Nanobody mutants against Cmr5

The target is the CRISPR type III-B/RAMP module-associated protein Cmr5.

Target sequence: MRTDKICKTQVNDKNGLVKNKKLTLTKIHRVLMTLKFSTAHALDAKNNTICHLLTYERSLASDGQVNLSALFAVYQHLLWLLGHVREIDDKQVLPSQRLFLADAMAFIFNIYEQQSQI

Starting nanobody, numbered sequentially rather than by an antibody scheme: EVQLVESGGGLVQPGGSLRLSCAASGFTVSTNGLSWVRQAPGKGLEWIGRIWDNGNVFYNPSLKSLVTISRDNSKNTLYLQMNSLRAEDTATYYCAKFDFYDDPYDDYGEFKYYWGQGTTVTVSS

Computed backbone of the complex, before any changes:
């Protein structure tokens, strides 16, 4: 499944990059699609993460309620992935990619908390 | 030029506390997210937490009760407060800045972490 078209950024602003949630989610999608894992369970978790991100992003463009449960599911799968990669010491996941997963998890939860306070 | 300089490490007894500092230059900590990570001898990098430009802080769940991340925007400095230290917390501690190379067309560029030399914390009785 290709998800990058709906997540592509239109703006490059060094000082504003963190404030553009759509821009940041696009980067998360792109990096997730490139990650390789050594186990089928991790590949499944990656695919589920991507699907939930897509589900959340589509809810932003709809007239309906934003899908916060999809966003929280992204957080849960990223948390599981980080624990799994560390436990098995998955050598296909570079140290910088492990740090990315942790920062992505924190970014997703930050959005979740901000939107759930409404 | 982006630079991050960690300091405040040293020898501490089990149960003790320590505050680490990360002096930033080449960018403003109040408009960028910053992370703390650590590497124990012979182990891989472990994410500790991140402070976002809006001030929100998120922690590795396994470390949340032991650490507090804060910043002083007037000094352009990030802090890591650690409490109830154990031998397993012995590590080199780094602050890190995450950047995407941003290309709005077809070049889905790379991402980078910048981090300094680190500061070493040794917890021993």
């Amino acid at each position: 499944m290709r998800t990058d078209k709906i997540c592509k950024t239109q703006v490059n602003d060094k000082n504003g990059l963190v404030k553009n949630k759509k821009l940041t989610l696009t980067k998360i999608h792109r990096v997730l699609m490139t990650l390789k894992f050594s186990t089928a369970h991790a590949l499944d978790a990656k695919n589920n993460t991507i699907c939930h991100l897509l589900t959340y992003e589509r809810s932003l463009a709809s007239d309906g309620q934003v899908n916060l449960s999809a966003l929280f599911a992204v957080y849960q799968h990223l948390l599981w992935l980080l624990g799994h990669v560390r436990e098995i010491d998955d050598k296909q996941v570079l140290p910088s990619q492990r740090l990315f997963l942790a920062d992505a998890m924190a970014f997703i939860f930050n959005i979740y908390e901000q939107q759930s306070q409404i | 030029e982006v630079q991050l300089v960690e300091s405040g490490g040293g020898l501490v007894q089990p149960g003790g506390s320590l505050r680490l500092s990360c002096a930033a230059s080449g960018f403003t900590v109040s408009t960028n997210g910053l992370s703390w990570v650590r590497q124990a001898p012979g182990k891989g990098l472990e994410w500790i937490g991140r402070i976002w430009d809006n001030g929100n802080v998120f922690y590795n769940p396994s470390l949340k009760s032991l650490v507090t991340i804060s910043r002083d925007n007037s000094k352009n400095t990030l802090y890591l407060q650690m409490n109830s230290l154990r031998a397993e917390d012995t590590a080199t501690y780094y602050c890190a800045k995450f950047d995407f190379y941003d290309d709005p067309y077809d070049d889905y560029g790379e991402f980078k972490y910048y981090w300094g030399q680190g500061t070493t914390v040794t917890v021993s009785s």

Every structure and binding outcome here is a computer model's prediction, not a measurement.

1. What does the CDR3 swap D102V do to the starting nanobody, our first reference? Prediction: affinity is much lower. The binder's Asp102 forms a salt bridge with target Lys27, which the uncharged valine cannot do. Losing that pairing is a plausible cause, although the mutant cannot be placed reliably on the target, so its contacts are unknown.

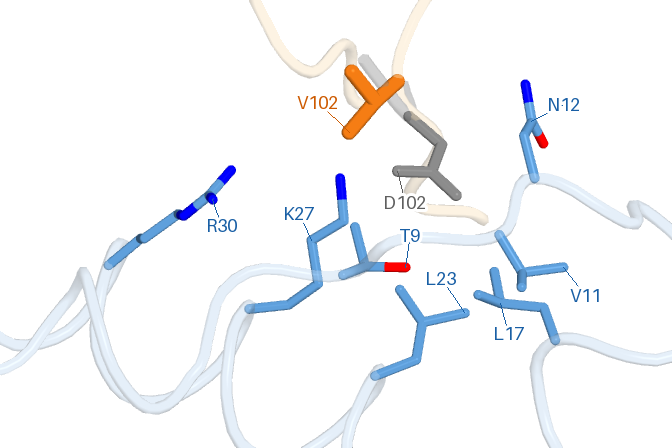
D102V laid onto the reference pose, with the old side chain gray, the new one orange and target residues, including Leu23, Lys27 and Arg30, blue. Each close-up shows one of several predicted models, with close polar atoms joined by dashes; the text goes by what most predictions agree on, which may be fewer bonds.

2. How does F111H, also in CDR3, compare? Prediction: it scores far below the reference. The binder's Phe111 rests against target Val31, Ser96, Gln97 and Phe100. Histidine keeps a ring but is smaller and more polar, which probably suits this partly hydrophobic patch poorly. No dependable structure emerges to check that reading.

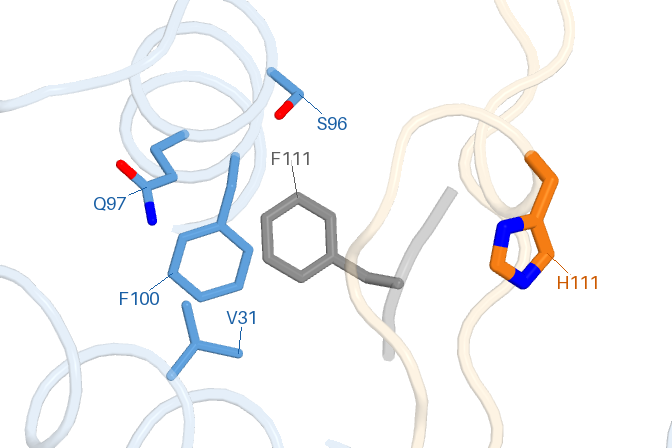
F111H overlaid on the reference pose beside target Val31, Ser96, Gln97 and Phe100.

3. What happens with W52L+Y113S, in CDR2 and CDR3? Prediction: the mutant is expected to bind much more weakly, and its placement is uncertain. In the reference, Trp52 covers target Ala106, Phe107 and Asn110. The binder's Tyr113 lies against target Ser96, Leu99, Phe100 and Asp103, hydrogen bonding to Asp103 and to the backbone of Leu99 and Phe100. Both swaps remove aromatic surface, and either could explain the drop.

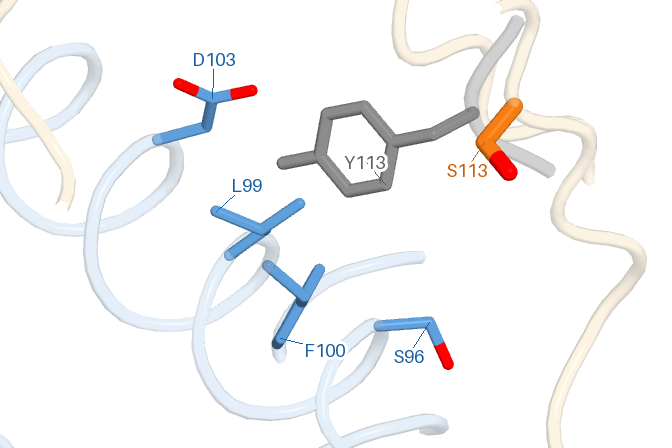
Y113S on the reference pose, with target Ser96, Leu99, Phe100 and Asp103.

4. What if D53F+D102Y replaces two binder aspartates with aromatics? Prediction: the pair comes out far behind. Asp53 in CDR2 has no lasting target contact, whereas tyrosine at 102 gives up the charge that pairs with target Lys27. This echoes D102V, but the mutant has no reliable pose, and Phe53 may contribute too.

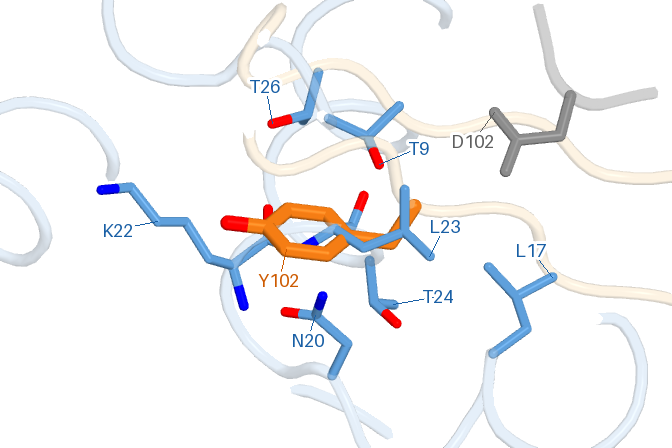
D102Y on the reference pose near target Asn20, Lys22, Leu23 and Thr24.

5. How does W52F fare in CDR2? Prediction: it scores above the starting design and becomes the reference. Phenylalanine touches the same target residues as tryptophan: Ala106, Phe107 and Asn110. The nanobody shifts, so its Phe100 leaves target Lys27 and gains Thr24, Asp103 and Ala104, while its Tyr113 loses packing against target Phe100 and Asp103. The smaller, wholly nonpolar ring may let the binder settle more comfortably.

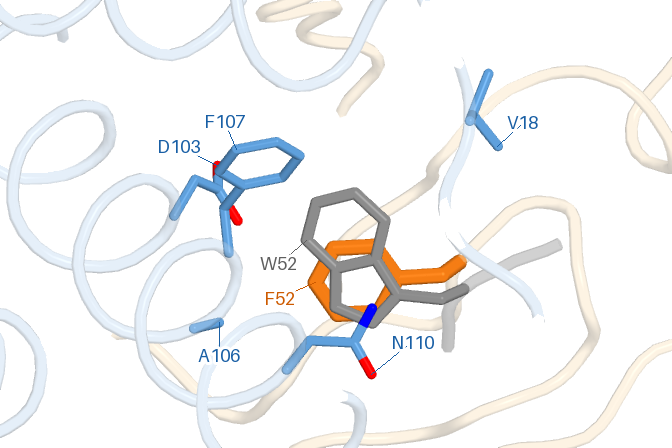
W52F beside target Ala106, Phe107 and Asn110.

6. What does adding a hydroxyl to that ring, F52Y, do? Prediction: affinity is far lower, and the model finds no convincing pose. The reference's Phe52 sits against target Ala106, Phe107 and Asn110. Tyrosine's hydroxyl might crowd this site or be buried without a hydrogen-bond partner. The reference keeps Phe52.

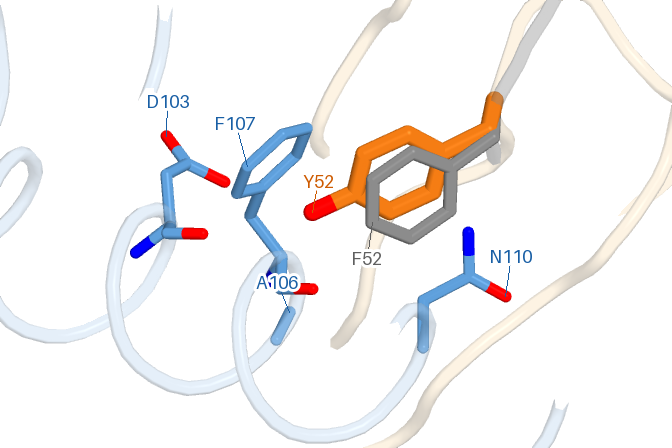
F52Y overlaid on the reference pose, with target Asp103, Ala106, Phe107 and Asn110.

7. What does removing a hydroxyl in CDR1, S35A, do? Prediction: this swap is expected to weaken binding greatly. The binder's Ser35 hydrogen bonds to target Asp103, and alanine cannot. The mutant's position is unresolved, but a reasonable inference is that the target's carboxylate needs this polar partner when the nanobody covers it.

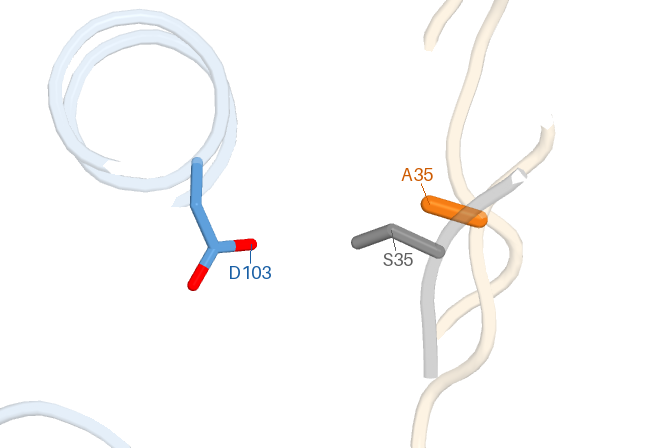
S35A next to target Asp103.

8. Where does S35H+F100T rank? Prediction: far below the reference, with no trustworthy pose. Histidine puts a bulky ring where Ser35 bonds to target Asp103. In CDR3, threonine replaces a phenylalanine that contacts target Thr24, Ile28, Phe100, Asp103, Ala104 and Phe107. Crowding at one site and lost packing at the other are both plausible, and this mutant cannot separate them.

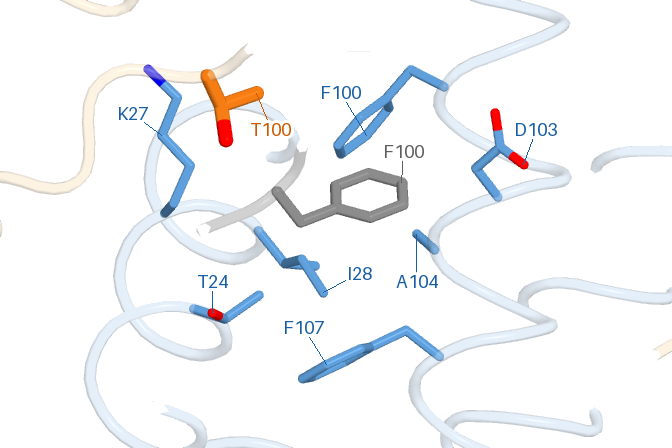
F100T on the reference pose among target Thr24, Ile28, Phe100 and Phe107.

9. What is the effect of F52T+G109E? Prediction: the mutant comes out far behind and cannot be positioned with confidence. Threonine may be too short to replace Phe52 against target Ala106, Phe107 and Asn110. Gly109 in CDR3 has no persistent target contact, but glutamate adds charge and restricts the backbone, so it could also disturb the loop.

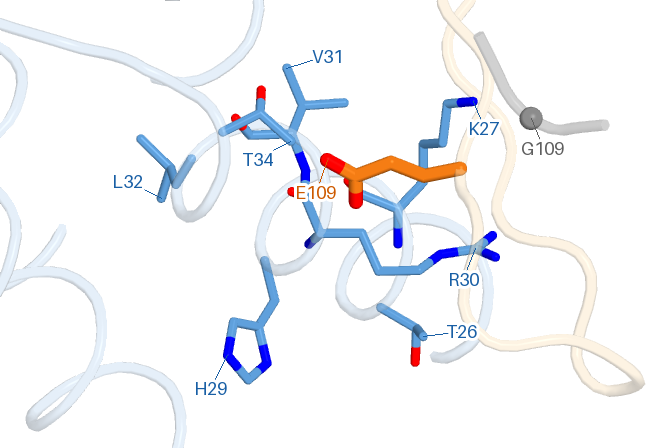
G109E on the reference pose near target Lys27, Arg30, Val31 and Thr34.

10. What about F52M+N56R, both in CDR2? Prediction: affinity is much higher, and this mutant becomes the reference. The flexible, hydrophobic Met52 keeps the contacts with target Ala106, Phe107 and Asn110. Where Asn56 hydrogen bonds to target Asn110, the longer, positively charged Arg56 forms a salt bridge with target Glu113. Elsewhere, binder Asp53 pairs with target Lys21, binder Phe58 trades target Tyr75 for Asn110, and binder Phe100 leaves target Ala104. The new charge pairs may explain the gain, but neither swap is tested alone.

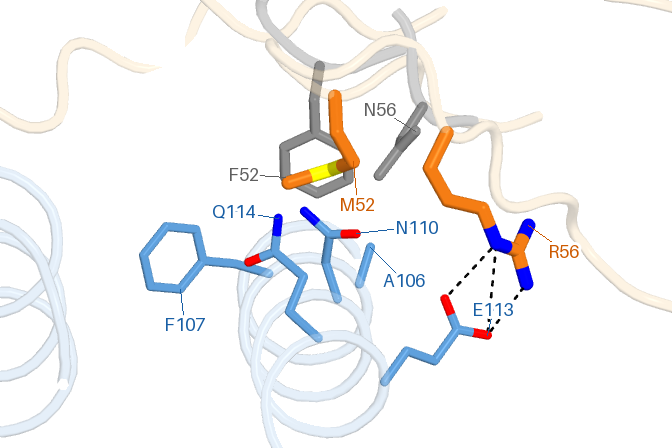
F52M+N56R with target Ala106, Phe107, Asn110 and Glu113.

11. How does the CDR3 pair F98L+Y101N compare? Prediction: it is expected to bind more tightly, and both swaps join the reference. Leu98 keeps its predecessor's contact with target Phe100 and adds Leu23, a natural partner for an aliphatic side chain. Tyr101 touches and hydrogen bonds to target Asn20, whereas Asn101 makes a backbone hydrogen bond with target Lys27. As the binder moves, its Thr31 gains a backbone hydrogen bond with target Lys22, its Arg50 meets target Ala106, and its Asp99 meets target Lys21, which loses the bridge to binder Asp53. Either swap could drive this rearrangement.

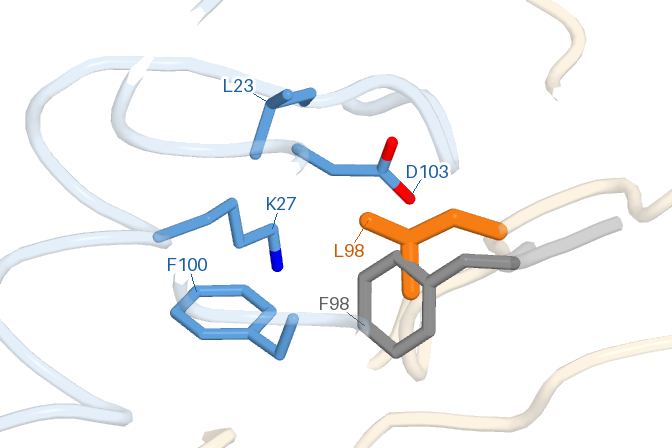
F98L beside target Leu23, Lys27, Phe100 and Asp103.

12. What follows from N54Y in CDR2? Prediction: the mutant scores far below the reference. Asn54 only grazes target Asn110 and Gln114, and tyrosine finds no stable partner. Binder Glu46 gains a salt bridge with target Arg86, but binder Thr31, Leu45 and Met52 lose their contacts with target Lys22, Leu99 and Ala106, respectively. The local contacts do not explain so large a drop; the ring may act indirectly through the loop.

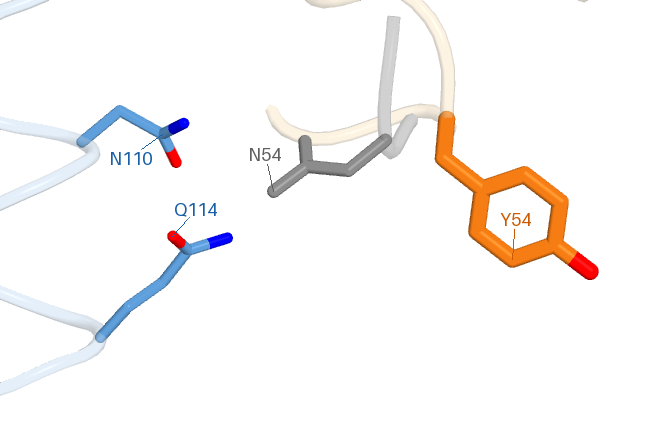
N54Y near target Asn110 and Gln114.

13. How does S35H+D106N fare? Prediction: affinity is much lower. Like serine, His35 hydrogen bonds to target Asp103, and it also touches target Leu99 and Ala102. CDR3 position 106 has no regular target partner before or after. The binder shifts and gains some packing elsewhere, but its Trp47 loses both contact with target Leu99 and a hydrogen bond to target Asp103. Histidine may be too bulky here, as mutant 8 also suggests, though both carry a second swap.

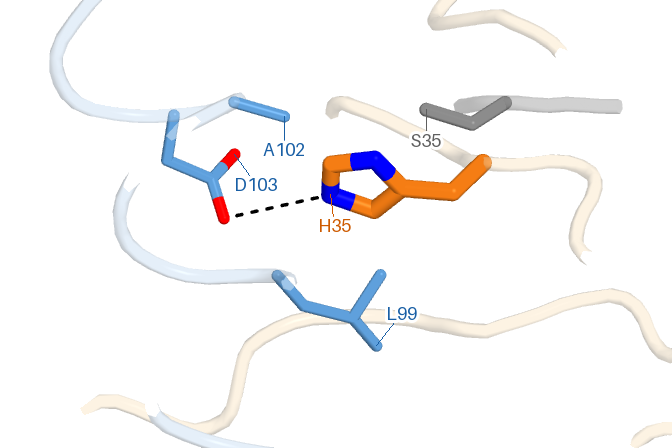
S35H with target Leu99, Ala102 and Asp103.

14. What do two threonines, M52T+F100T, do? Prediction: together they are expected to weaken binding sharply. Met52 spans target Ala106, Phe107 and Asn110, while Thr52 merely brushes Ala106. The binder's Phe100 now lies against target Lys22, Leu23, Lys27 and Phe100 and shares a backbone hydrogen bond with target Lys21; in the shifted mutant, Thr100 holds none of these. Threonine appears too small at both sites, though each swap's share is unknown.

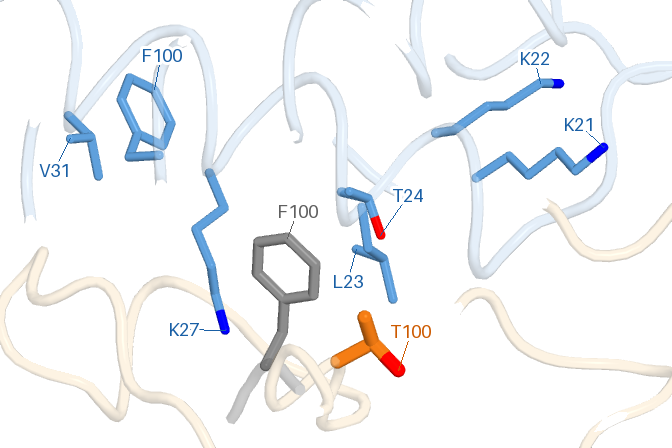
F100T among target Lys21, Lys22, Leu23, Lys27 and Phe100.

15. Where does N32Q+D103Q, in the binder's CDR1 and CDR3, rank? Prediction: it comes out behind, so the reference stands. Gln32 loses asparagine's faint contact with target Lys22, while Gln103 grazes target Lys27, where the binder's aspartate has no steady contact. The binder repositions, regaining the bridge from its Asp53 to target Lys21 but losing Thr31's bond to target Lys22 and the packing of Trp47 and Arg50 against target Ala106. That movement may matter more than either local change.

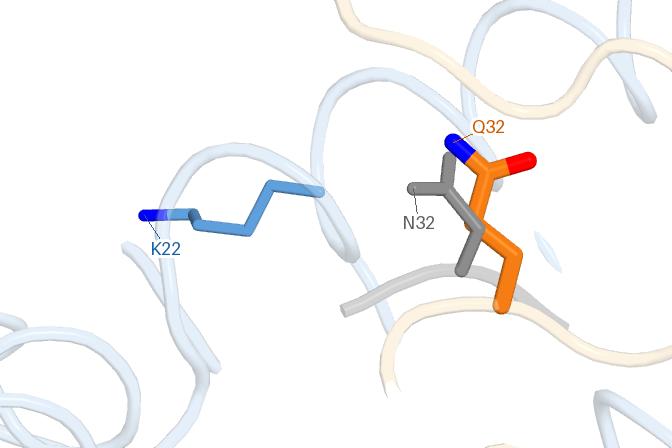
N32Q beside target Lys22.

The best design overall is mutant 11, which carries W52M+N56R+F98L+Y101N relative to the start. Its predicted affinity is much higher than the starting nanobody's, and its interface is modelled with confidence.

Final sequence: EVQLVESGGGLVQPGGSLRLSCAASGFTVSTNGLSWVRQAPGKGLEWIGRIMDNGRVFYNPSLKSLVTISRDNSKNTLYLQMNSLRAEDTATYYCAKLDFNDDPYDDYGEFKYYWGQGTTVTVSS

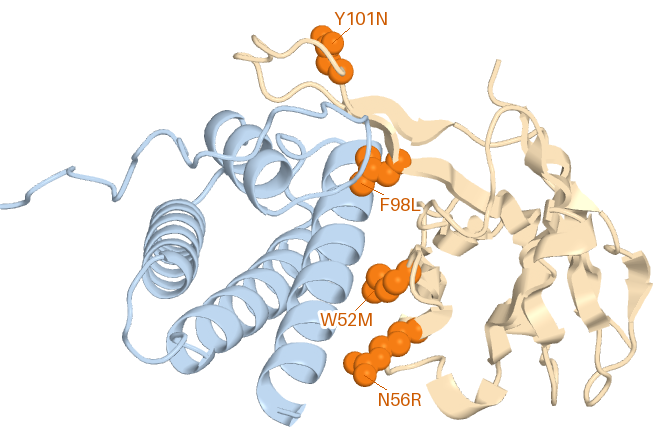
The final complex, with Cmr5 pale blue, the nanobody pale orange and the side chains that differ from the start as orange spheres.

What does Cmr5 want from a binder? The predictions favor hydrophobic cover for target Leu99 and Phe100. The binder's framework residues Val37, Leu45, Trp47 and Trp115 meet the leucine, its CDR3 residues Leu98, Phe100 and Phe111 meet the phenylalanine, and its Tyr113 spans both. Nearby, target Asp103 is served by polar partners, with hydrogen bonds from the binder's small Ser35, its Trp47 and its Tyr113, and a salt bridge from its Arg50.

In CDR2, the predictions favor a medium-sized nonpolar side chain at 52 against target Ala106 and Phe107: phenylalanine, or better still methionine combined with an Arg56 that reaches target Glu113. In CDR3, they favor Leu98 together with Asn101, and keeping Asp102, although in the final pose it rests on target Asn20 and Lys21 rather than pairing with Lys27.

Single swaps in the binder argue against alanine at 35, tyrosine at 52 or 54, valine at 102 and histidine at 111. Histidine at 35, threonine at 52 or 100 and serine at 113 also accompany much weaker predicted binding, though that evidence comes only from paired swaps.